# Nanobody substitutions against a bacterial DUF3788 family protein

The target is a bacterial protein of the DUF3788 family, or possibly one domain of it.

Target sequence: MEDSKGVQLTDQSIYPDDSVLEKILGRSFGAYVDLLDLYKANGLHLEWRYYKDGGAWLCKLVKNKKTIVWMSAWIAYVEAAIYVPLRMLDALLELDITEETKNRIIETKNVGKSKPCIFKIKNKKSIKDFEKVMQFKINKK

Starting nanobody: QVQLVESGGGLVQPGRSLRLSCAASGYIYSFIIMAWYRQAPGKQRELVASINLDLIADYADSVKGRFTISRDNGKNTVYLQMNSLKPEDTAVYYCNVGVDDYWGQGTQVTVSS

Co-folded model of the target and the binder:
């Protein structure tokens, strides 16, 4: 139950550089580096910001002034969220992604007019469906 | 755990204004999107407005031009400015945050002559 231990990066005075993230992510740090390469290859700009009201650093990935991905750090994984407009849900579910990923997307509660697509990134395997959903978000909005 | 406290409701005449506030506490990942919903007697709860951390807002058609959602990330508070109120705006207004289905207690808004 690693989710029950809470989000990491809770100290405003400690910027989440790679050395900080490596300690938190441990064996999953390689997957975080793979994510950074993926973001760079797609022209996404990374911005970590501390949110005082929630007590943690969050990262947003931006392309053309649009936020594509929200990331947070947890013990041994990065949680990456992509908010897709509800009007595009049917098209999203036509992607060549696993049934497990489709079911998780369907079961996640909507917020506002958005469907949150949430991924726990631990290794290269966990990036496969994430990349396809990220590309969908980039190309549709 | 997230806590949400709505305030600012009341009884007002048609054409008047109210400003609702929702104070939130809890984990930041719950606050990427904050929203106002409302529920009138005998009706389903409906989305009124939402706003994200980038301050991009979205509105139900029935309130566009009359209602304005805003948020203060430094205070973890979302507001709903309700202008030109109509009797059909009568409802309990609820604050909601994030994907974890956290709701406030609600604040009653009644618009009647």
């Amino acid at each position: 139950m690693e989710d029950s231990k809470g989000v990491q990066l809770t100290d405003q005075s400690i910027y989440p550089d790679d050395s900080v993230l490596e300690k938190i992510l441990g064996r999953s740090f390689g997957a975080y580096v793979d994510l950074l390469d993926l973001y760079k290859a797609n022209g996404l700009h990374l911005e970590w910001r501390y949110y005082k009201d929630g007590g943690a650093w969050l990262c947003k990935l931006v392309k053309n002034k649009k936020t594509i991905v929200w990331m947070s750090a947890w013990i041994a994984y990065v949680e990456a969220a992509i908010y897709v407009p509800l009007r595009m849900l049917d098209a999203l579910l036509e992607l060549d992604i696993t049934e497990e990923t489709k079911n998780r997307i369907i079961e996640t509660k909507n917020v506002g007019k958005s469907k949150p697509c949430i991924f726990k990134i631990k290794n290269k395997k966990s990036i496969k469906d994430f990349e396809k959903v990220m590309q969908f978000k980039i190309n549709k909005k | 755990q997230v806590q949400l406290v709505e305030s600012g409701g009341g009884l007002v005449q048609p054409g008047r204004s109210l400003r609702l506030s929702c104070a939130a506490s809890g984990y930041i990942y719950s606050f990427i999107i904050m929203a106002w919903y409302r529920q009138a007697p005998g009706k389903q709860r409906e989305l009124v407005a939402s706003i994200n951390l980038d301050l991009i807002a979205d509105y139900a058609d029935s309130v566009k031009g009359r209602f304005t959602i805003s948020r203060d990330n430094g205070k973890n508070t979302v507001y709903l400015q309700m202008n030109s109120l109509k009797p059909e705006d009568t409802a309990v207004y609820y604050c909601n945050v994030g994907v974890d289905d956290y709701w406030g207690q609600g604040t009653q808004v009644t618009v009647s002559s």

The site spans β-strands and neighboring loops. The target's strands present an aromatic surface (Y51, W70, W74, Y83) along with charged K60 and E79. Its loops supply V7, the stretch around D53 and G54, and T108 to K113. Numbering is sequential along each chain and follows no antibody scheme.

All structures and effects here are computed rather than measured, each resting on a prediction of the interface. Every round makes substitutions in the incumbent, the best binder so far, and is judged against it.

## Round 1: I28T and D100Y

In CDR1, binder I28 grazes target D53 and G54, while D100 in CDR3 has no lasting contact. The pair is predicted to strengthen binding and is carried forward. T28 lies lightly against target V7, G54 and A56, and Y100 brushes target E79. Binder Y29 and S30 gain hydrogen bonds to the target's G54 backbone, and S30 another to target D53, suggesting a better-seated CDR1.

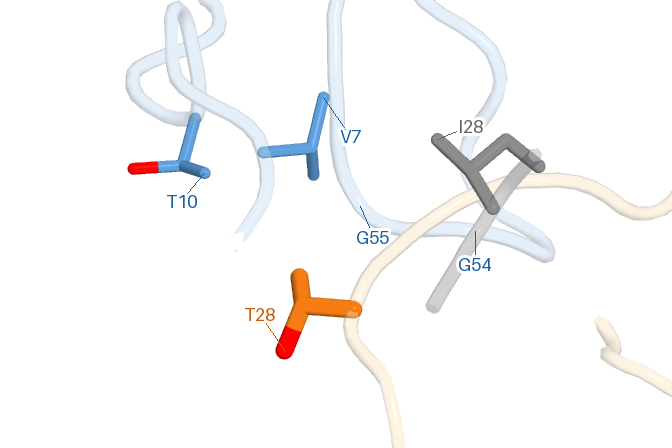
I28T near target V7, T10, G54 and G55, with the old side chain in gray (overlaid on the new pose), the new in orange and the target's residues in blue. Dashes in these pictures mark polar contacts in a single prediction; the text follows the consensus of the predictions, so the two can differ.

## Round 2: T28V and D54F

Binder T28 makes only glancing contacts, whereas D54 in CDR2 forms a salt bridge with target K60, hydrogen-bonds to T67 and rests on W70. Predicted affinity falls sharply, and no reliable pose emerges. Phenylalanine can make neither polar interaction, a likely cause, though losing the T28 hydroxyl may contribute.

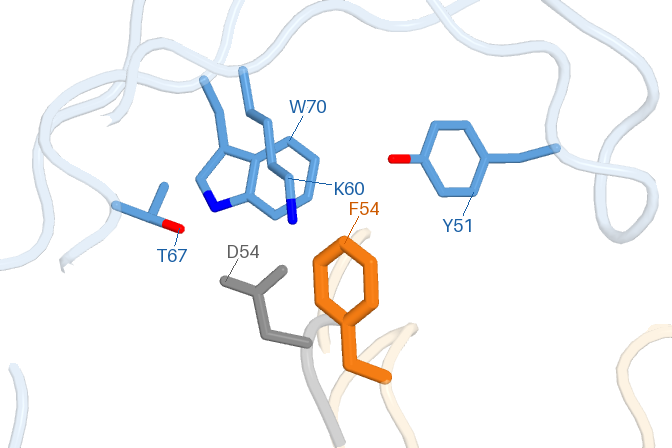
D54F beside target Y51, K60, T67 and W70.

## Round 3: I33T and L55G

Binder I33 in CDR1 sits against target Y83 and V111, and L55 in CDR2 has no regular partner. The variant ranks far lower and cannot be placed with confidence. Threonine may be too small and polar for that patch, and glycine may loosen CDR2.

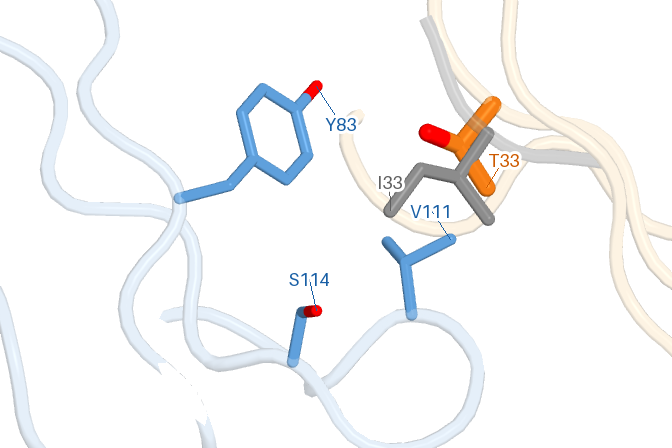
I33T with target Y83, V111 and S114.

## Round 4: S30F and M34K

Binder S30 hydrogen-bonds to target D53 and G54, while M34, also in CDR1, has no consistent contact. Predicted affinity rises, making this the incumbent. F30 nestles among target V7, G54, A56, L58 and S72, and K34 forms a salt bridge with target D53. Burying the ring, pairing the charges or both apparently outweigh the loss of hydrogen bonds from binder Y29, S30 and N76.

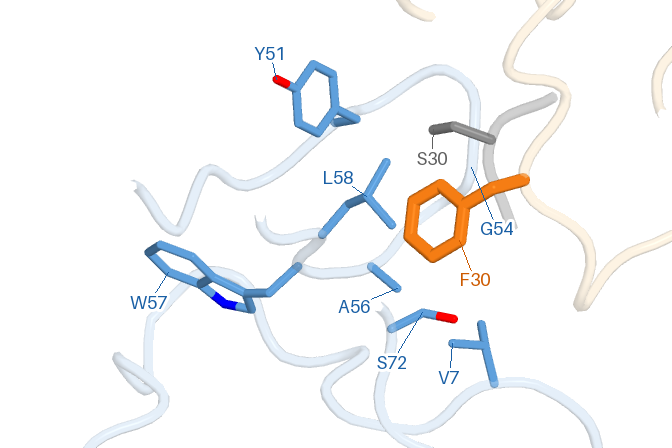
S30F among target V7, G54, A56, L58 and S72.

## Round 5: Y29V and F30W

Binder Y29 lies against target W74, and F30 occupies the patch around target A56 and L58. The combination is computed to be unfavorable. V29 only skims target V7, and W30 moves onto target E79. Valine seems too short to reach its former partner, and tryptophan may be too bulky for the patch.

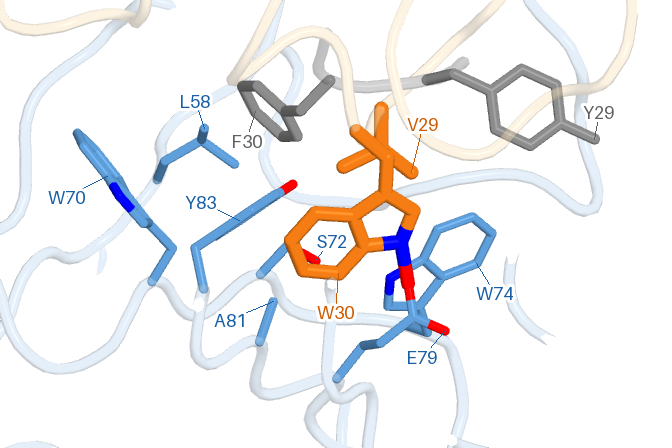
F30W and Y29V with target L58, S72, W74 and E79.

## Round 6: Y29R and L55G

Of these two binder residues, only Y29 engages the target, at W74. The design ranks lower. R29 keeps that contact and G55 makes none, so the contacts do not explain the drop.

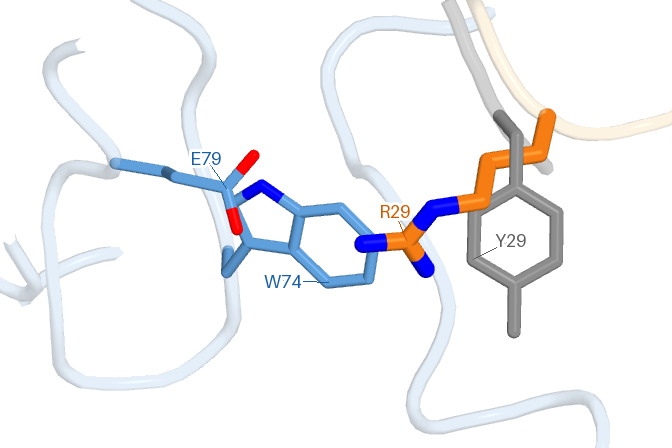
Y29R near target W74 and E79.

## Round 7: Y29D and Y59E

Two acids replace binder tyrosines: Y29 on target W74, and Y59 in CDR2, which just reaches target K113. This is predicted to weaken binding greatly. D29 hardly meets target W74, E59 has no stable contact, and binder F30 loses target G54 and A56. A short carboxylate probably covers the tryptophan poorly and may be repelled by target E79.

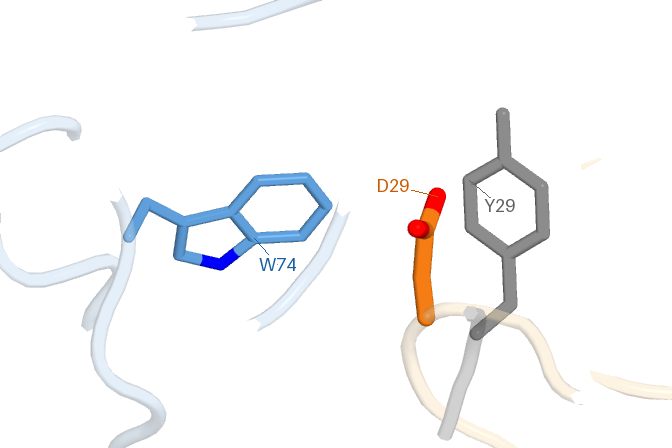
Y29D next to target W74.

## Round 8: F30S and Y100D

Both substitutions restore starting residues. Binder F30 fills its patch, while Y100 currently has no persistent contact. Predicted affinity falls. Neither S30 nor D100 holds onto the target, and although binder F31 and I32 move onto target L58, they apparently cannot make up for the missing ring.

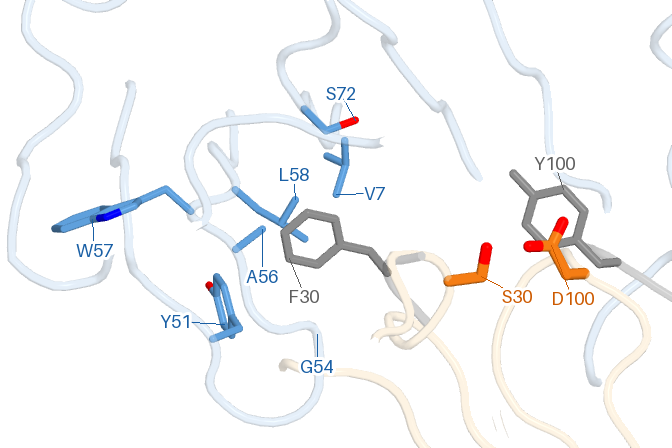
F30S and Y100D, with target V7, G54, A56, L58 and S72.

## Round 9: Y27F and F30L

In CDR1, binder Y27 brushes target G54, at the edge of the patch that F30 covers. The result ranks lower. F27 stays peripheral, by target D53 and G54, and L30 finds no steady partner, suggesting that hydrophobicity alone is insufficient at position 30.

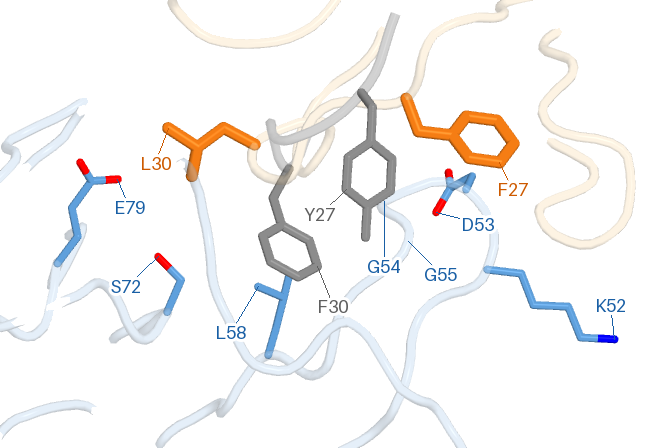
F30L and Y27F with target D53, G54, L58 and S72.

## Round 10: Y29R and F31I

Binder Y29 rests on target W74, and nearby F31 has no lasting contact. The pair is computed to be favorable and joins the incumbent. R29 keeps the tryptophan contact and adds a salt bridge to target E79, while binder V99 gains a backbone hydrogen bond with target K109. Arginine's long chain and positive tip plausibly suit a ring beside an acid. Yet Y29R forms no such bridge in round 6, so the accompanying substitution matters.

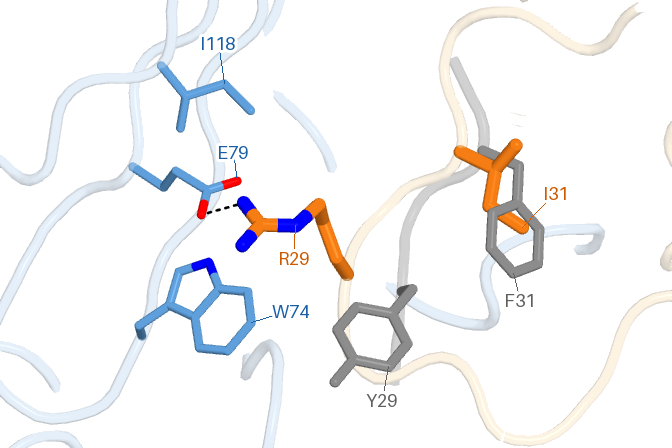
Y29R and F31I with target W74, E79 and I118.

## Round 11: D54Q and V99I

Binder D54 engages target K60, T67 and W70. In CDR3, V99 contacts target T108, P116 and I118 and bonds to the K109 backbone. Predicted affinity falls steeply. Q54 retains the hydrogen bond and packing but lacks the salt bridge, and I99 now meets target V111 and P116. The pose shifts, and binder Y37 loses its bond to target G112. Lost charge, added bulk or both could be responsible.

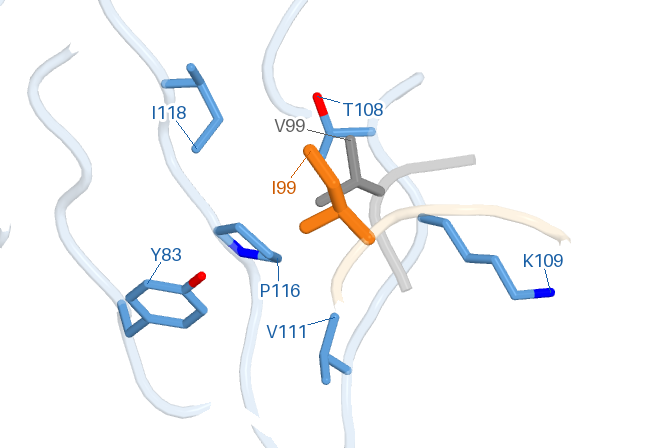
V99I among target T108, K109, V111, P116 and I118.

## Round 12: L53K and G98S

Binder L53 in CDR2 leans on target Y51 and W70, and G98 in CDR3 skims target K109 to V111. The variant ranks far lower, with no dependable pose. Lysine may put a charge where nonpolar packing is preferred, and serine may crowd the target loop.

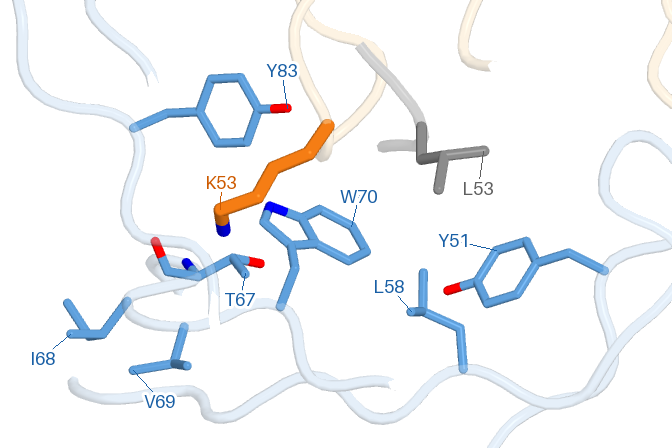
L53K overlaid on the incumbent's pose, near target Y51, L58, W70 and Y83.

## Round 13: D54Q and G98L

Binder D54 pairs with target K60, while G98 lies close to the target's K109 to V111 loop. These substitutions are computed to be strongly unfavorable, and the binder's placement is uncertain. Plausible causes are the missing negative charge and a leucine too large for the space.

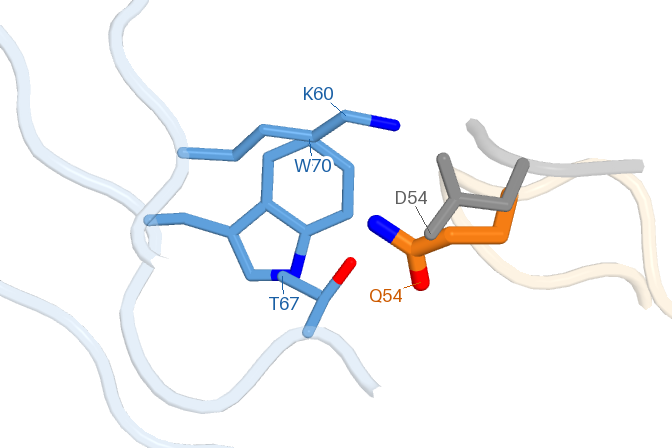
D54Q overlaid on the incumbent's pose, with target K60, T67 and W70.

## Round 14: D54N and D101Y

Both binder aspartates meet target lysines: D54 bridges to K60, and D101 in CDR3 lies along K109. Replacing them is predicted to weaken binding severely, leaving no trustworthy pose. Asparagine nearly matches aspartate in shape, which points to charge, although D101Y may share the blame.

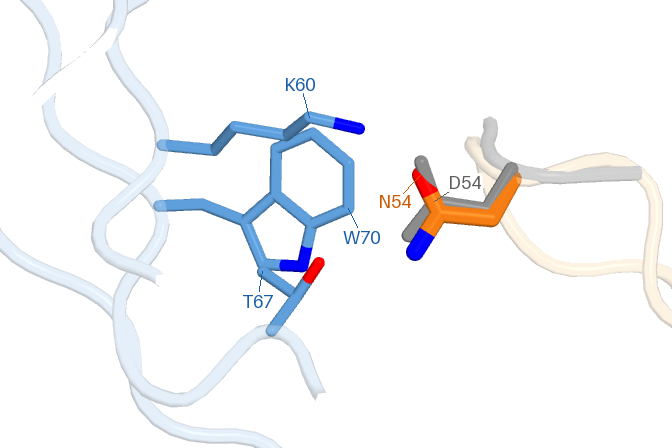
D54N overlaid on the incumbent's pose, with target K60, T67 and W70.

## Round 15: I32E and I33F

In CDR1, binder I32 covers target W70 and Y83, and I33 covers target Y83 and V111. Predicted affinity falls a long way. The new residues keep those partners, but the pose moves: binder I31 gains contacts while T28 and F30 lose hold of target V7. A partly buried acid or the larger ring may displace the loop.

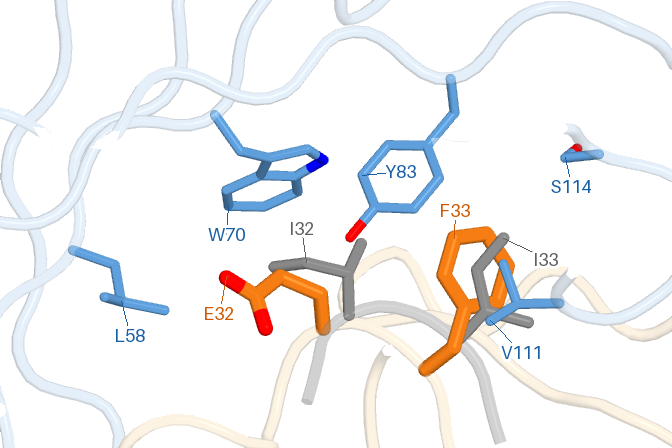
I32E and I33F against target W70, Y83 and V111.

## Round 16: F30V and Y100M

Binder F30 now spans target V7, Y51, G54, A56, W57, L58 and S72, while Y100 grazes target K109. The variant ranks about level, so the incumbent stays. V30 keeps target Y51, A56 and L58, and M100 has no firm contact. Binder Y27 gains contacts with target D53 and G54, perhaps offsetting losses that include binder D58's salt bridge to target K113.

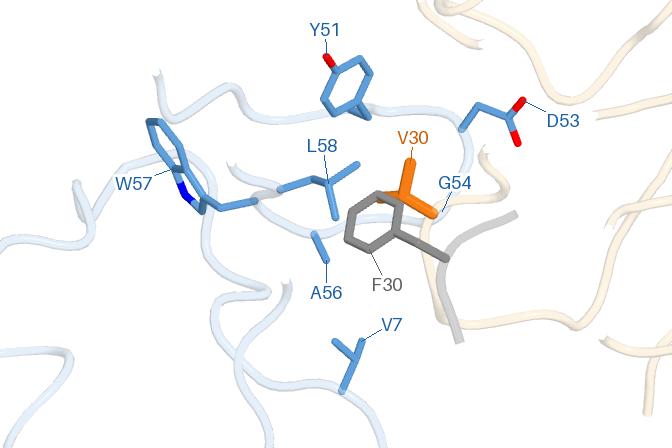
F30V with target Y51, D53, G54, A56 and L58.

## Round 17: I33L and D58Y

Binder I33 touches target Y83 and V111, and D58 in CDR2 both lies against target K113 and pairs with its charge. The design ranks much lower. Both positions keep their packing partners, but the salt bridge disappears, as does binder V99's backbone bond to target K109. The lost charge is a likely cause, though leucine's different branching may also count.

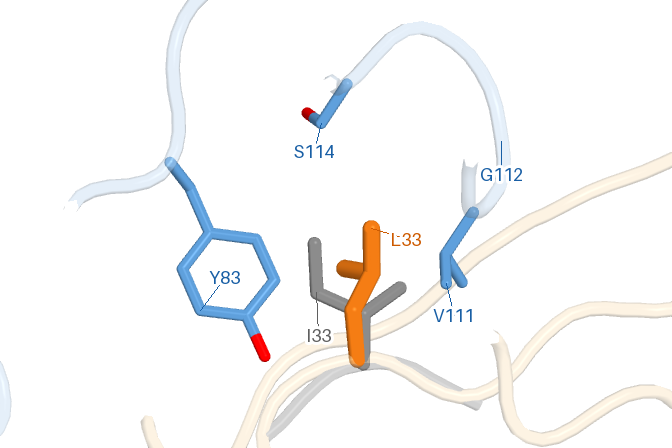
I33L beside target Y83, V111, G112 and S114.

## Round 18: I32F and I33Y

Aromatic rings replace the two binder isoleucines that cover target W70, Y83 and V111. The change is computed to be highly unfavorable. The rings reach the same residues, but binder T28 loses its bond to target V7, and F30 loses target V7 and A56. Extra bulk probably pushes the rest of CDR1 out of place.

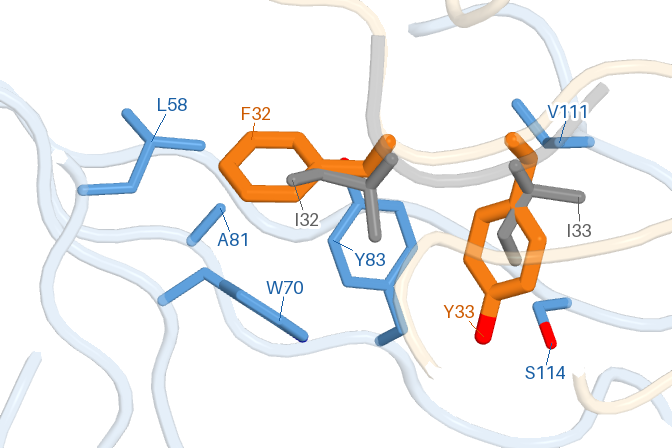
I33Y and I32F with target L58, W70, Y83 and V111.

## The resulting design and what the target wants

The best design is that of round 10, which ranks far higher than the start and carries I28T, Y29R, S30F, F31I, M34K and D100Y.

Final sequence: QVQLVESGGGLVQPGRSLRLSCAASGYTRFIIIKAWYRQAPGKQRELVASINLDLIADYADSVKGRFTISRDNGKNTVYLQMNSLKPEDTAVYYCNVGVYDYWGQGTQVTVSS

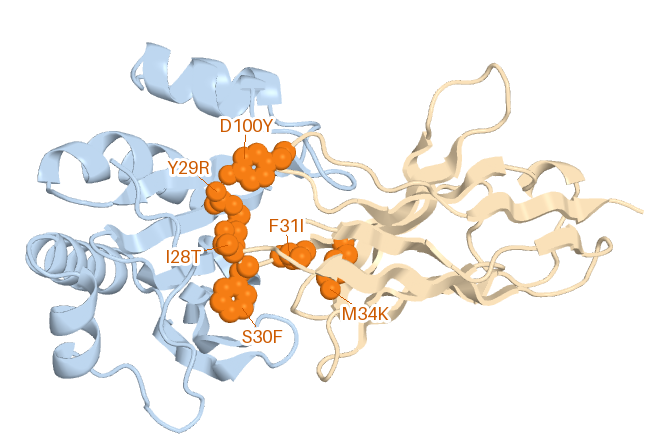
The final complex, with the target in pale blue, the binder in pale orange and side chains that differ from the start as orange spheres.

Because substitutions come in pairs, preferences at single positions are inferences. The predictions favor medium-sized aliphatic binder residues (I32, I33, L53) over target Y51, W70, Y83 and V111. They also favor binder F30 in the patch around target A56 and L58, although valine there ranks about level when paired with Y100M.

Around this core, they favor complementary charges: binder D54 with target K60, binder D58 with target K113, and binder R29, alongside I31, with target E79. In the confidently modelled final interface, binder T28 and V99 add backbone hydrogen bonds to target V7 and K109. The framework contributes too, with Y37 and L47 at target G112, and R71 and N73 at target D53.

The predictions disfavor designs that neutralize binder position 54 or 58, put rings or polar groups at 32 and 33, or enlarge G98. Variants with lysine at 53, aspartate at 29 or glycine at 55 also rank lower.